Researcher: This site on an Agenet-like domain-containing protein from Pseudomonadota mixes acidic side chains with aromatic and aliphatic ones, across strands and loops. How can an 88-residue minibinder suit both kinds of chemistry?

The target sequence: MKSKIFLAAGILAALVTSASAQTVGDWVLGNYKGGAYWFPGVVEKTGNGTVTVVYDDGDRETVGLTAVRPYDWMIGMKVECNFQGQGNWYPGTISALAGETIGIAYDDGDKETTKTGRCRSR

The starting binder: NEDEKRAAIARFERKNQPEEPDMEGIIYNPEQVIEEFIRSTPPEEIERFLSDNGISEEEFRDIYREHVERRAERLRRRLERQRQEQEQ

Here is the predicted structure of the unmutated complex.
């Protein structure tokens, strides 16, 4: 019984690792500077246990494998965005999405068309 | 090199993708996604991008197709996972 549980857990872990592998050109969410938030970008390079991300705002960062995950933003998802680029971040819902152009319906009722590089998720 | 071309194409595509395409079109007809992108992007912008990066039209279409196929596969896996979670 105990060994069957360990084998099942091992199989699941291997599948998760394989499914999370990134390749050059993947659209991803990166954990910018190890903070609380994830930002959209593209994988530019992979290395020995590392991934280099070029974020939508133009910043570049080389991070470990756990600091990237597949880009999954779509209409209806919750994000936070830097309203009018003024440095304050407010929660909202994605109302439109076309490449790096994103429409936000903020929780307080405001709306904005902005860039994905001004938005982040948890 | 090849990785540099792949990364450059992926960034170009991301900046210039038209409105979120029909999810069914992404999953079942990646060539339609590619042609819509080419139609909606100014041709001089595409030509400049190819020239600046040393990419042929054939390389561009092949790599773009690969990227679209890979995103479609990730979407299929996500939708299947969501379906299984709803059945629990």
């Amino acid at each position: 019984m105990k060994s069957k549980i360990f084998l099942a857990a091992g199989i699941l872990a291997a599948l998760v690792t394989s499914a999370s592998a990134q390749t050059v050109g993947d659209w991803v969410l990166g954990n910018y500077k190890g903070g609380a938030y994830w930002f959209p970008g593209v994988v530019e390079k992979t290395g020995n246990g590392t991934v280099t991300v070029v974020y939508d705002d133009g910043d570049r960062e080389t991070v470990g494998l756990t600091a990237v995950r597949p880009y999954d933003w779509m209409i209806g998802m919750k994000v936070e965005c830097n309203f009018q680029g003024q440095g304050n971040w407010y929660p909202g819902t994605i109302s439109a999405l076309a490449g790096e152009t994103i429409g936000i319906a903020y929780d307080d009722g405001d709306k904005e068309t902005t860039k994905t590089g001004r938005c982040r998720s948890r | 090199n090849e990785d540099e071309k792949r990364a450059a194409i992926a960034r170009f595509e991301r900046k210039n993708q038209p409105e979120e395409p029909d999810m069914e079109g992404i999953i079942y007809n990646p060539e339609q996604v590619i042609e819509e992108f080419i139609r909606s992007t100014p041709p001089e912008e595409i030509e400049r991008f190819l020239s600046d990066n040393g990419i042929s039209e054939e390389e561009f279409r092949d790599i773009y197709r690969e990227h679209v196929e890979r995103r479609a596969e990730r979407l299929r896996r996500r939708l299947e996972r969501q379906r299984q979670e709803q059945e629990q």

Modeller: It starts by presenting helix 1, the following loop and helix 4. The structures and effects on binding discussed here are all computed, not measured. Each variant is compared with the parent sequence, the best design so far.

Researcher: What do E20→Q, R70→S and R78→E do together?

Modeller: That variant is predicted to bind far worse. Q20 adds contacts with target M74 and I75, but S70 gives up arginine's salt bridge to target D26 and hydrogen bonds to A21 and T23. E78 puts negative charge beside target D72, and the binder shifts. Either arginine swap could be responsible.

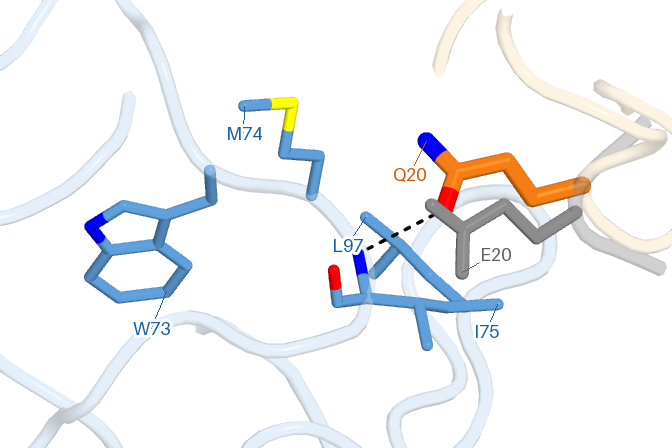
E20→Q near target W73, M74, I75 and L97, with the old binder overlaid on the new pose, the old side chain gray, the new orange and target residues blue. The close-ups each come from a single predicted structure, whose polar contacts are dashed; only those that persist from model to model count as bonds in the text.

Researcher: And D3→S, E13→Q and M23→Y?

Modeller: Predicted binding is about the same, so the parent sequence stays. S3 only grazes target V24, where aspartate packed, Q13 still lies against target W27, and Y23 finds no steady partner where methionine brushed target M74.

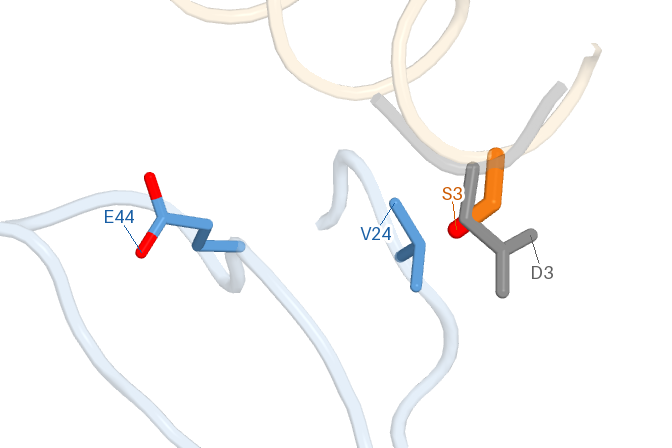
D3→S beside target V24 and E44.

Researcher: How about A10→V, E13→D and E20→G?

Modeller: Far worse binding is predicted, with no reliable placement on the target. In the parent sequence, A10 sits against target G25, E13 against W27, and E20 pairs its backbone with L97. Valine might crowd the interface or glycine loosen the loop, but the effects cannot be separated.

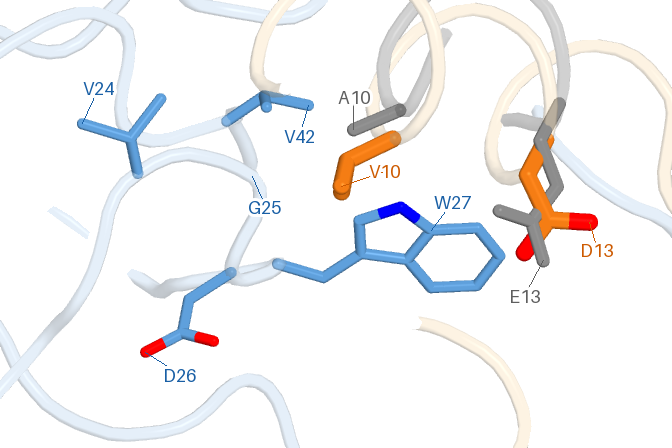
A10→V and E13→D overlaid on the earlier pose, near target G25, W27 and V42.

Researcher: What does M23→I do alone?

Modeller: It leaves predicted binding essentially unchanged and is not kept. Methionine's faint touch on target M74 disappears, suggesting that this loop position contributes little.

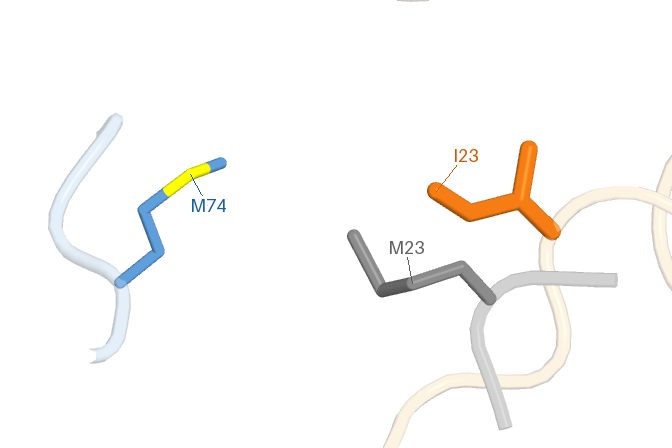
M23→I near target M74.

Researcher: And A10→L, in helix 1?

Modeller: The variant is predicted to bind worse. Leucine keeps the packing on target G25 and the backbone hydrogen bond to W27, but binder R70 loses its hydrogen bonds to target A21 and T23. Although other contacts form, the extra bulk may disturb how the helices sit.

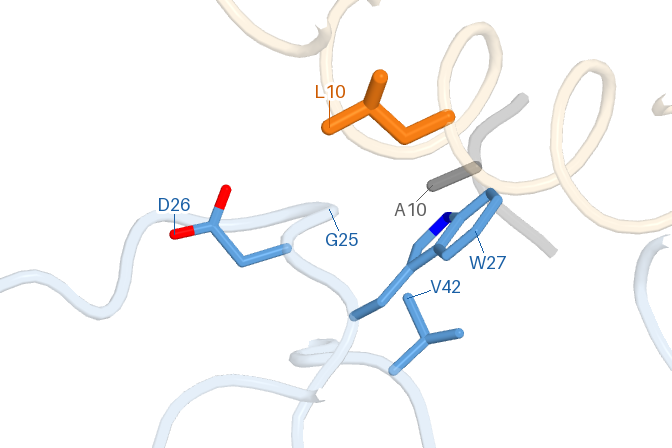
A10→L beside target G25, D26, W27 and V42.

Researcher: What about R14→Q, in the same helix?

Modeller: The prediction is for far worse binding. Arginine packs against target W27, Y71 and E100, forms a salt bridge with D56 and pairs its backbone with E100. Glutamine yields no dependable pose, plausibly because it is shorter and uncharged.

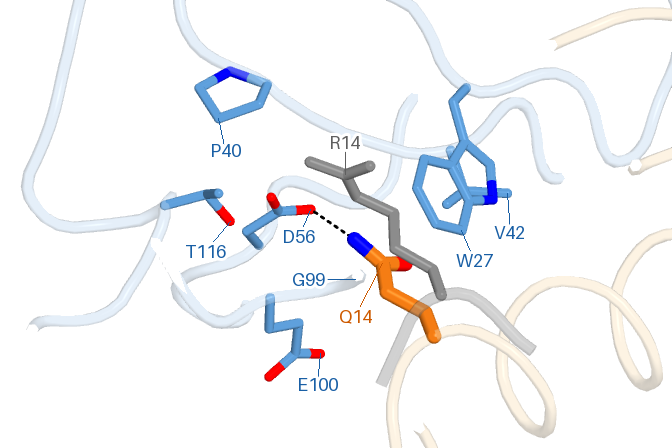
R14→Q near target W27, D56 and E100.

Researcher: How does R70→Y fare, in helix 4?

Modeller: It is predicted to bind far worse. Tyrosine hardly reaches target D26 and replaces neither the salt bridge nor the hydrogen bonds to A21 and T23. Binder R74 also loses its bridge to D26, so that carboxylate seems left without a counter-charge.

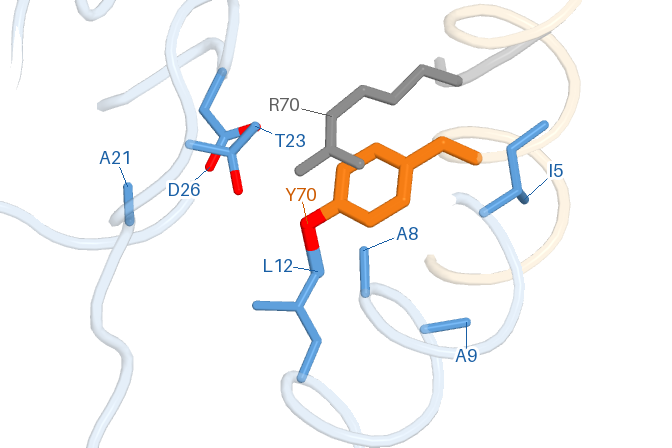
R70→Y near target A21, T23 and D26.

Researcher: What follows from A7→R, R11→E and E20→D?

Modeller: Together they are predicted to bind worse. R7 touches target E44 as alanine did, while E11 keeps V42 but loses the E44 salt bridge and V54 packing. D20 loses the backbone bond to target L97. Charge reversal facing an acidic surface is a reasonable suspect, though not isolated.

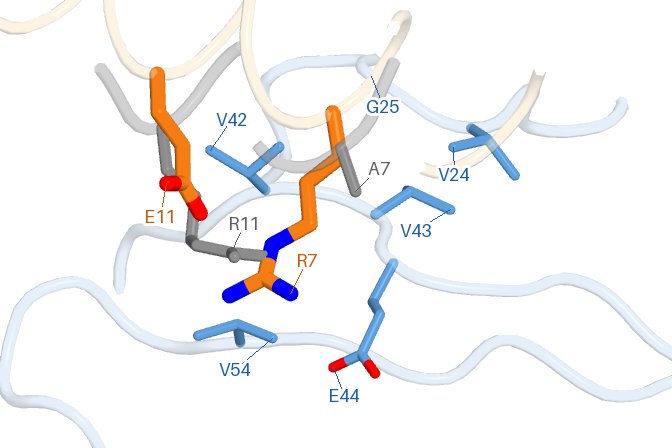
A7→R and R11→E near target V42, E44 and V54.

Researcher: And E13→D by itself?

Modeller: Predicted binding holds level, and the parent sequence stays. Aspartate still packs on target W27. That points to A10→V, E20→G or the combination as the cause of the earlier lost pose.

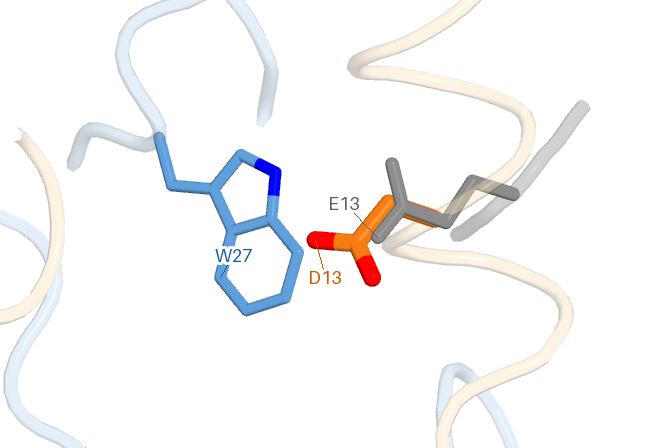
E13→D beside target W27.

Researcher: What does R14→L give?

Modeller: It is predicted to bind worse, though by less than glutamine. Leucine retains target W27 packing and the backbone bond to E100, but loses Y71 and the D56 salt bridge. Hydrophobic bulk apparently does part of arginine's job.

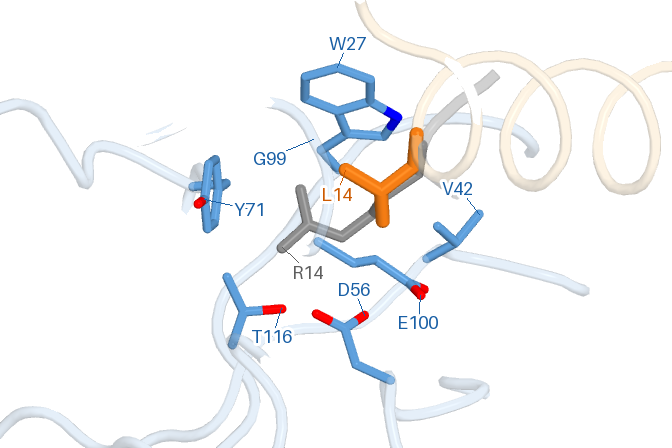
R14→L near target W27, D56, Y71 and E100.

Researcher: What about R6→K, in helix 1?

Modeller: No real change in binding is predicted, so it is not adopted. The pose shifts, but both positively charged side chains merely skim target V24 and G25.

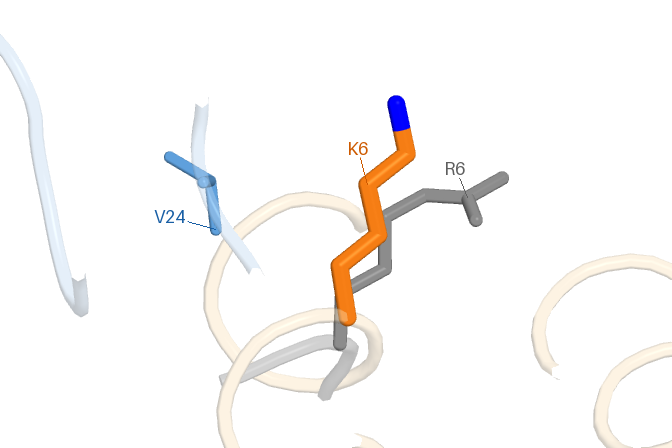
R6→K beside target V24.

Researcher: And R70→L?

Modeller: This one is predicted to bind far worse, and no convincing pose emerges. Leucine's side chain offers neither charge for target D26 nor hydrogen bonds. With the serine and tyrosine variants, this suggests a need for arginine's polar tip.

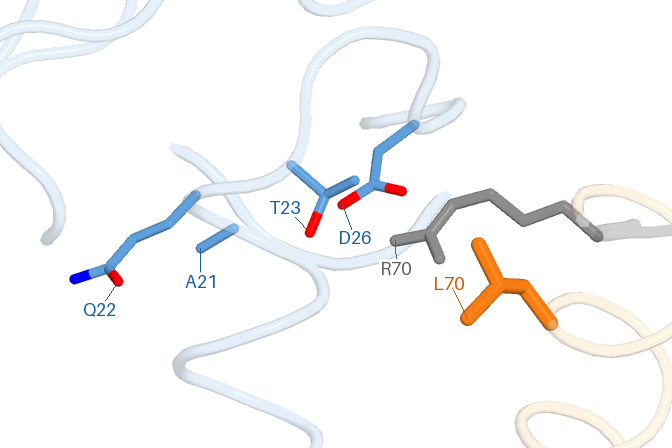
R70→L near target A21, Q22, T23 and D26.

Researcher: How do A10→G, M23→T and R74→N fare?

Modeller: The variant is predicted to bind better and becomes the parent sequence. G10 loses the packing on target G25 but keeps its backbone bond to W27, and T23 makes no lasting contact. N74 retains target P70 while giving up arginine's bonds to A21, Q22 and D26. Elsewhere, binder R6 settles on target V24, and Q17 on A98 and G99. Glycine may allow a closer approach, but no single swap can take the credit.

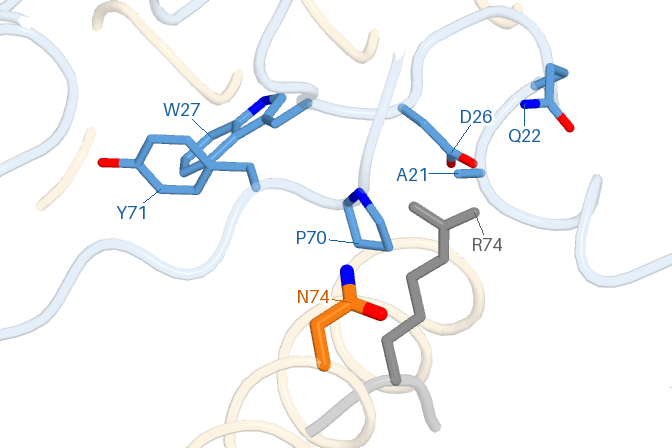
R74→N near target A21, Q22, D26 and P70.

Researcher: What does Q17→F do in the loop?

Modeller: Better binding is predicted, and the swap is carried forward. Glutamine touched target W27, A98 and G99, whereas phenylalanine packs only on W27. Binder R71 gains packing on target Y71 and a hydrogen bond to the W73 backbone. An aromatic ring probably suits the tryptophan better than an amide does.

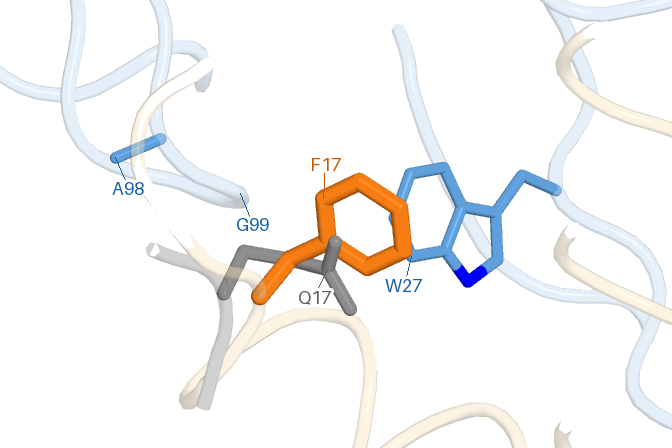
Q17→F near target W27, A98 and G99.

Researcher: And E13→V?

Modeller: It is predicted to bind better and joins the parent sequence. Glutamate by now only brushes target W27, while valine packs against it. Binder R11 also gains salt bridges to target D56 and E100 and a hydrogen bond to the V54 backbone. Since aspartate and the glutamine-containing variant made little difference earlier, a nonpolar surface may be what helps.

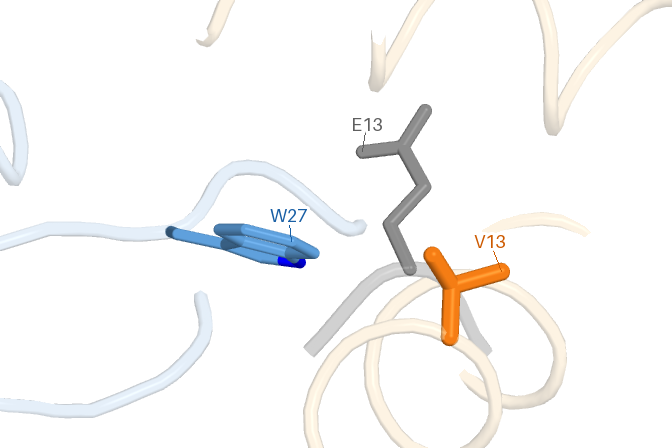
E13→V beside target W27.

Researcher: What about D3→M, A7→S and R11→G?

Modeller: That combination is predicted to bind far worse. M3 leaves target V24, S7 drifts toward V16 and S20 as the pose shifts, and G11 loses all of arginine's contacts, including the bridges to target D56 and E100. Those losses, along with glycine's tendency to loosen helices, make R11→G the likeliest cause, though it is not isolated.

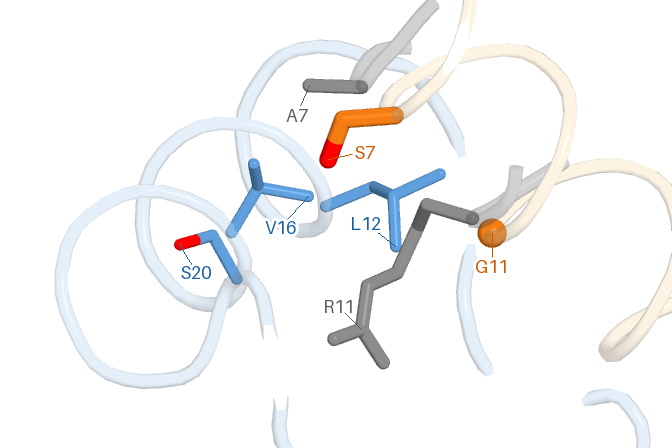
R11→G and A7→S with the old binder overlaid on the new pose, near target L12, V16 and S20.

Researcher: Which design comes out best overall?

Modeller: The one carrying A10→G, E13→V, Q17→F, M23→T and R74→N. It is predicted to bind far better than the start, with a confidently modelled interface.

Its sequence: NEDEKRAAIGRFVRKNFPEEPDTEGIIYNPEQVIEEFIRSTPPEEIERFLSDNGISEEEFRDIYREHVERRAENLRRRLERQRQEQEQ

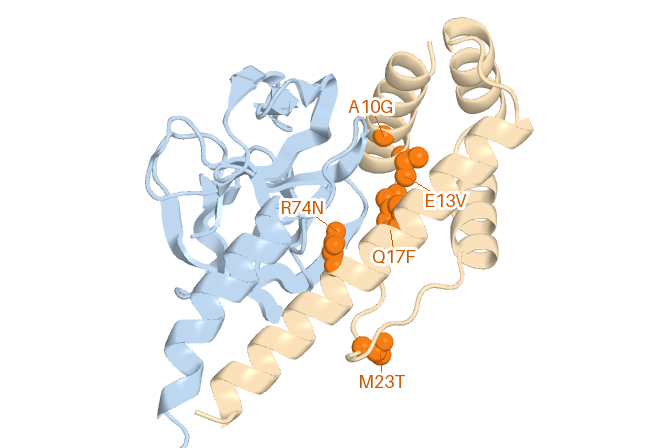
The final complex, with the target pale blue, the binder pale orange and side chains that differ from the start as orange spheres.

Researcher: So what does this target want from a binder?

Modeller: The predictions favor nonpolar cover for target W27, supplied by binder V13 and F17, with arginines facing the surrounding acids. The clearest cases are binder R14 at target D56 and R70 at D26. Binder R11 at target D56 and E100, and R78 at D72, look valuable too, though they change only alongside other swaps.

They also favor a small residue at binder position 10, whose backbone bonds to target W27, and the loop's backbone pairing with target G99 and L97. Binder positions 6 and 23 tolerate the swaps tried, and 74 need not be arginine. The changes to avoid are bulk at 10, uncharged replacements at 14 or 70, and probably acidic side chains at 11 or 78.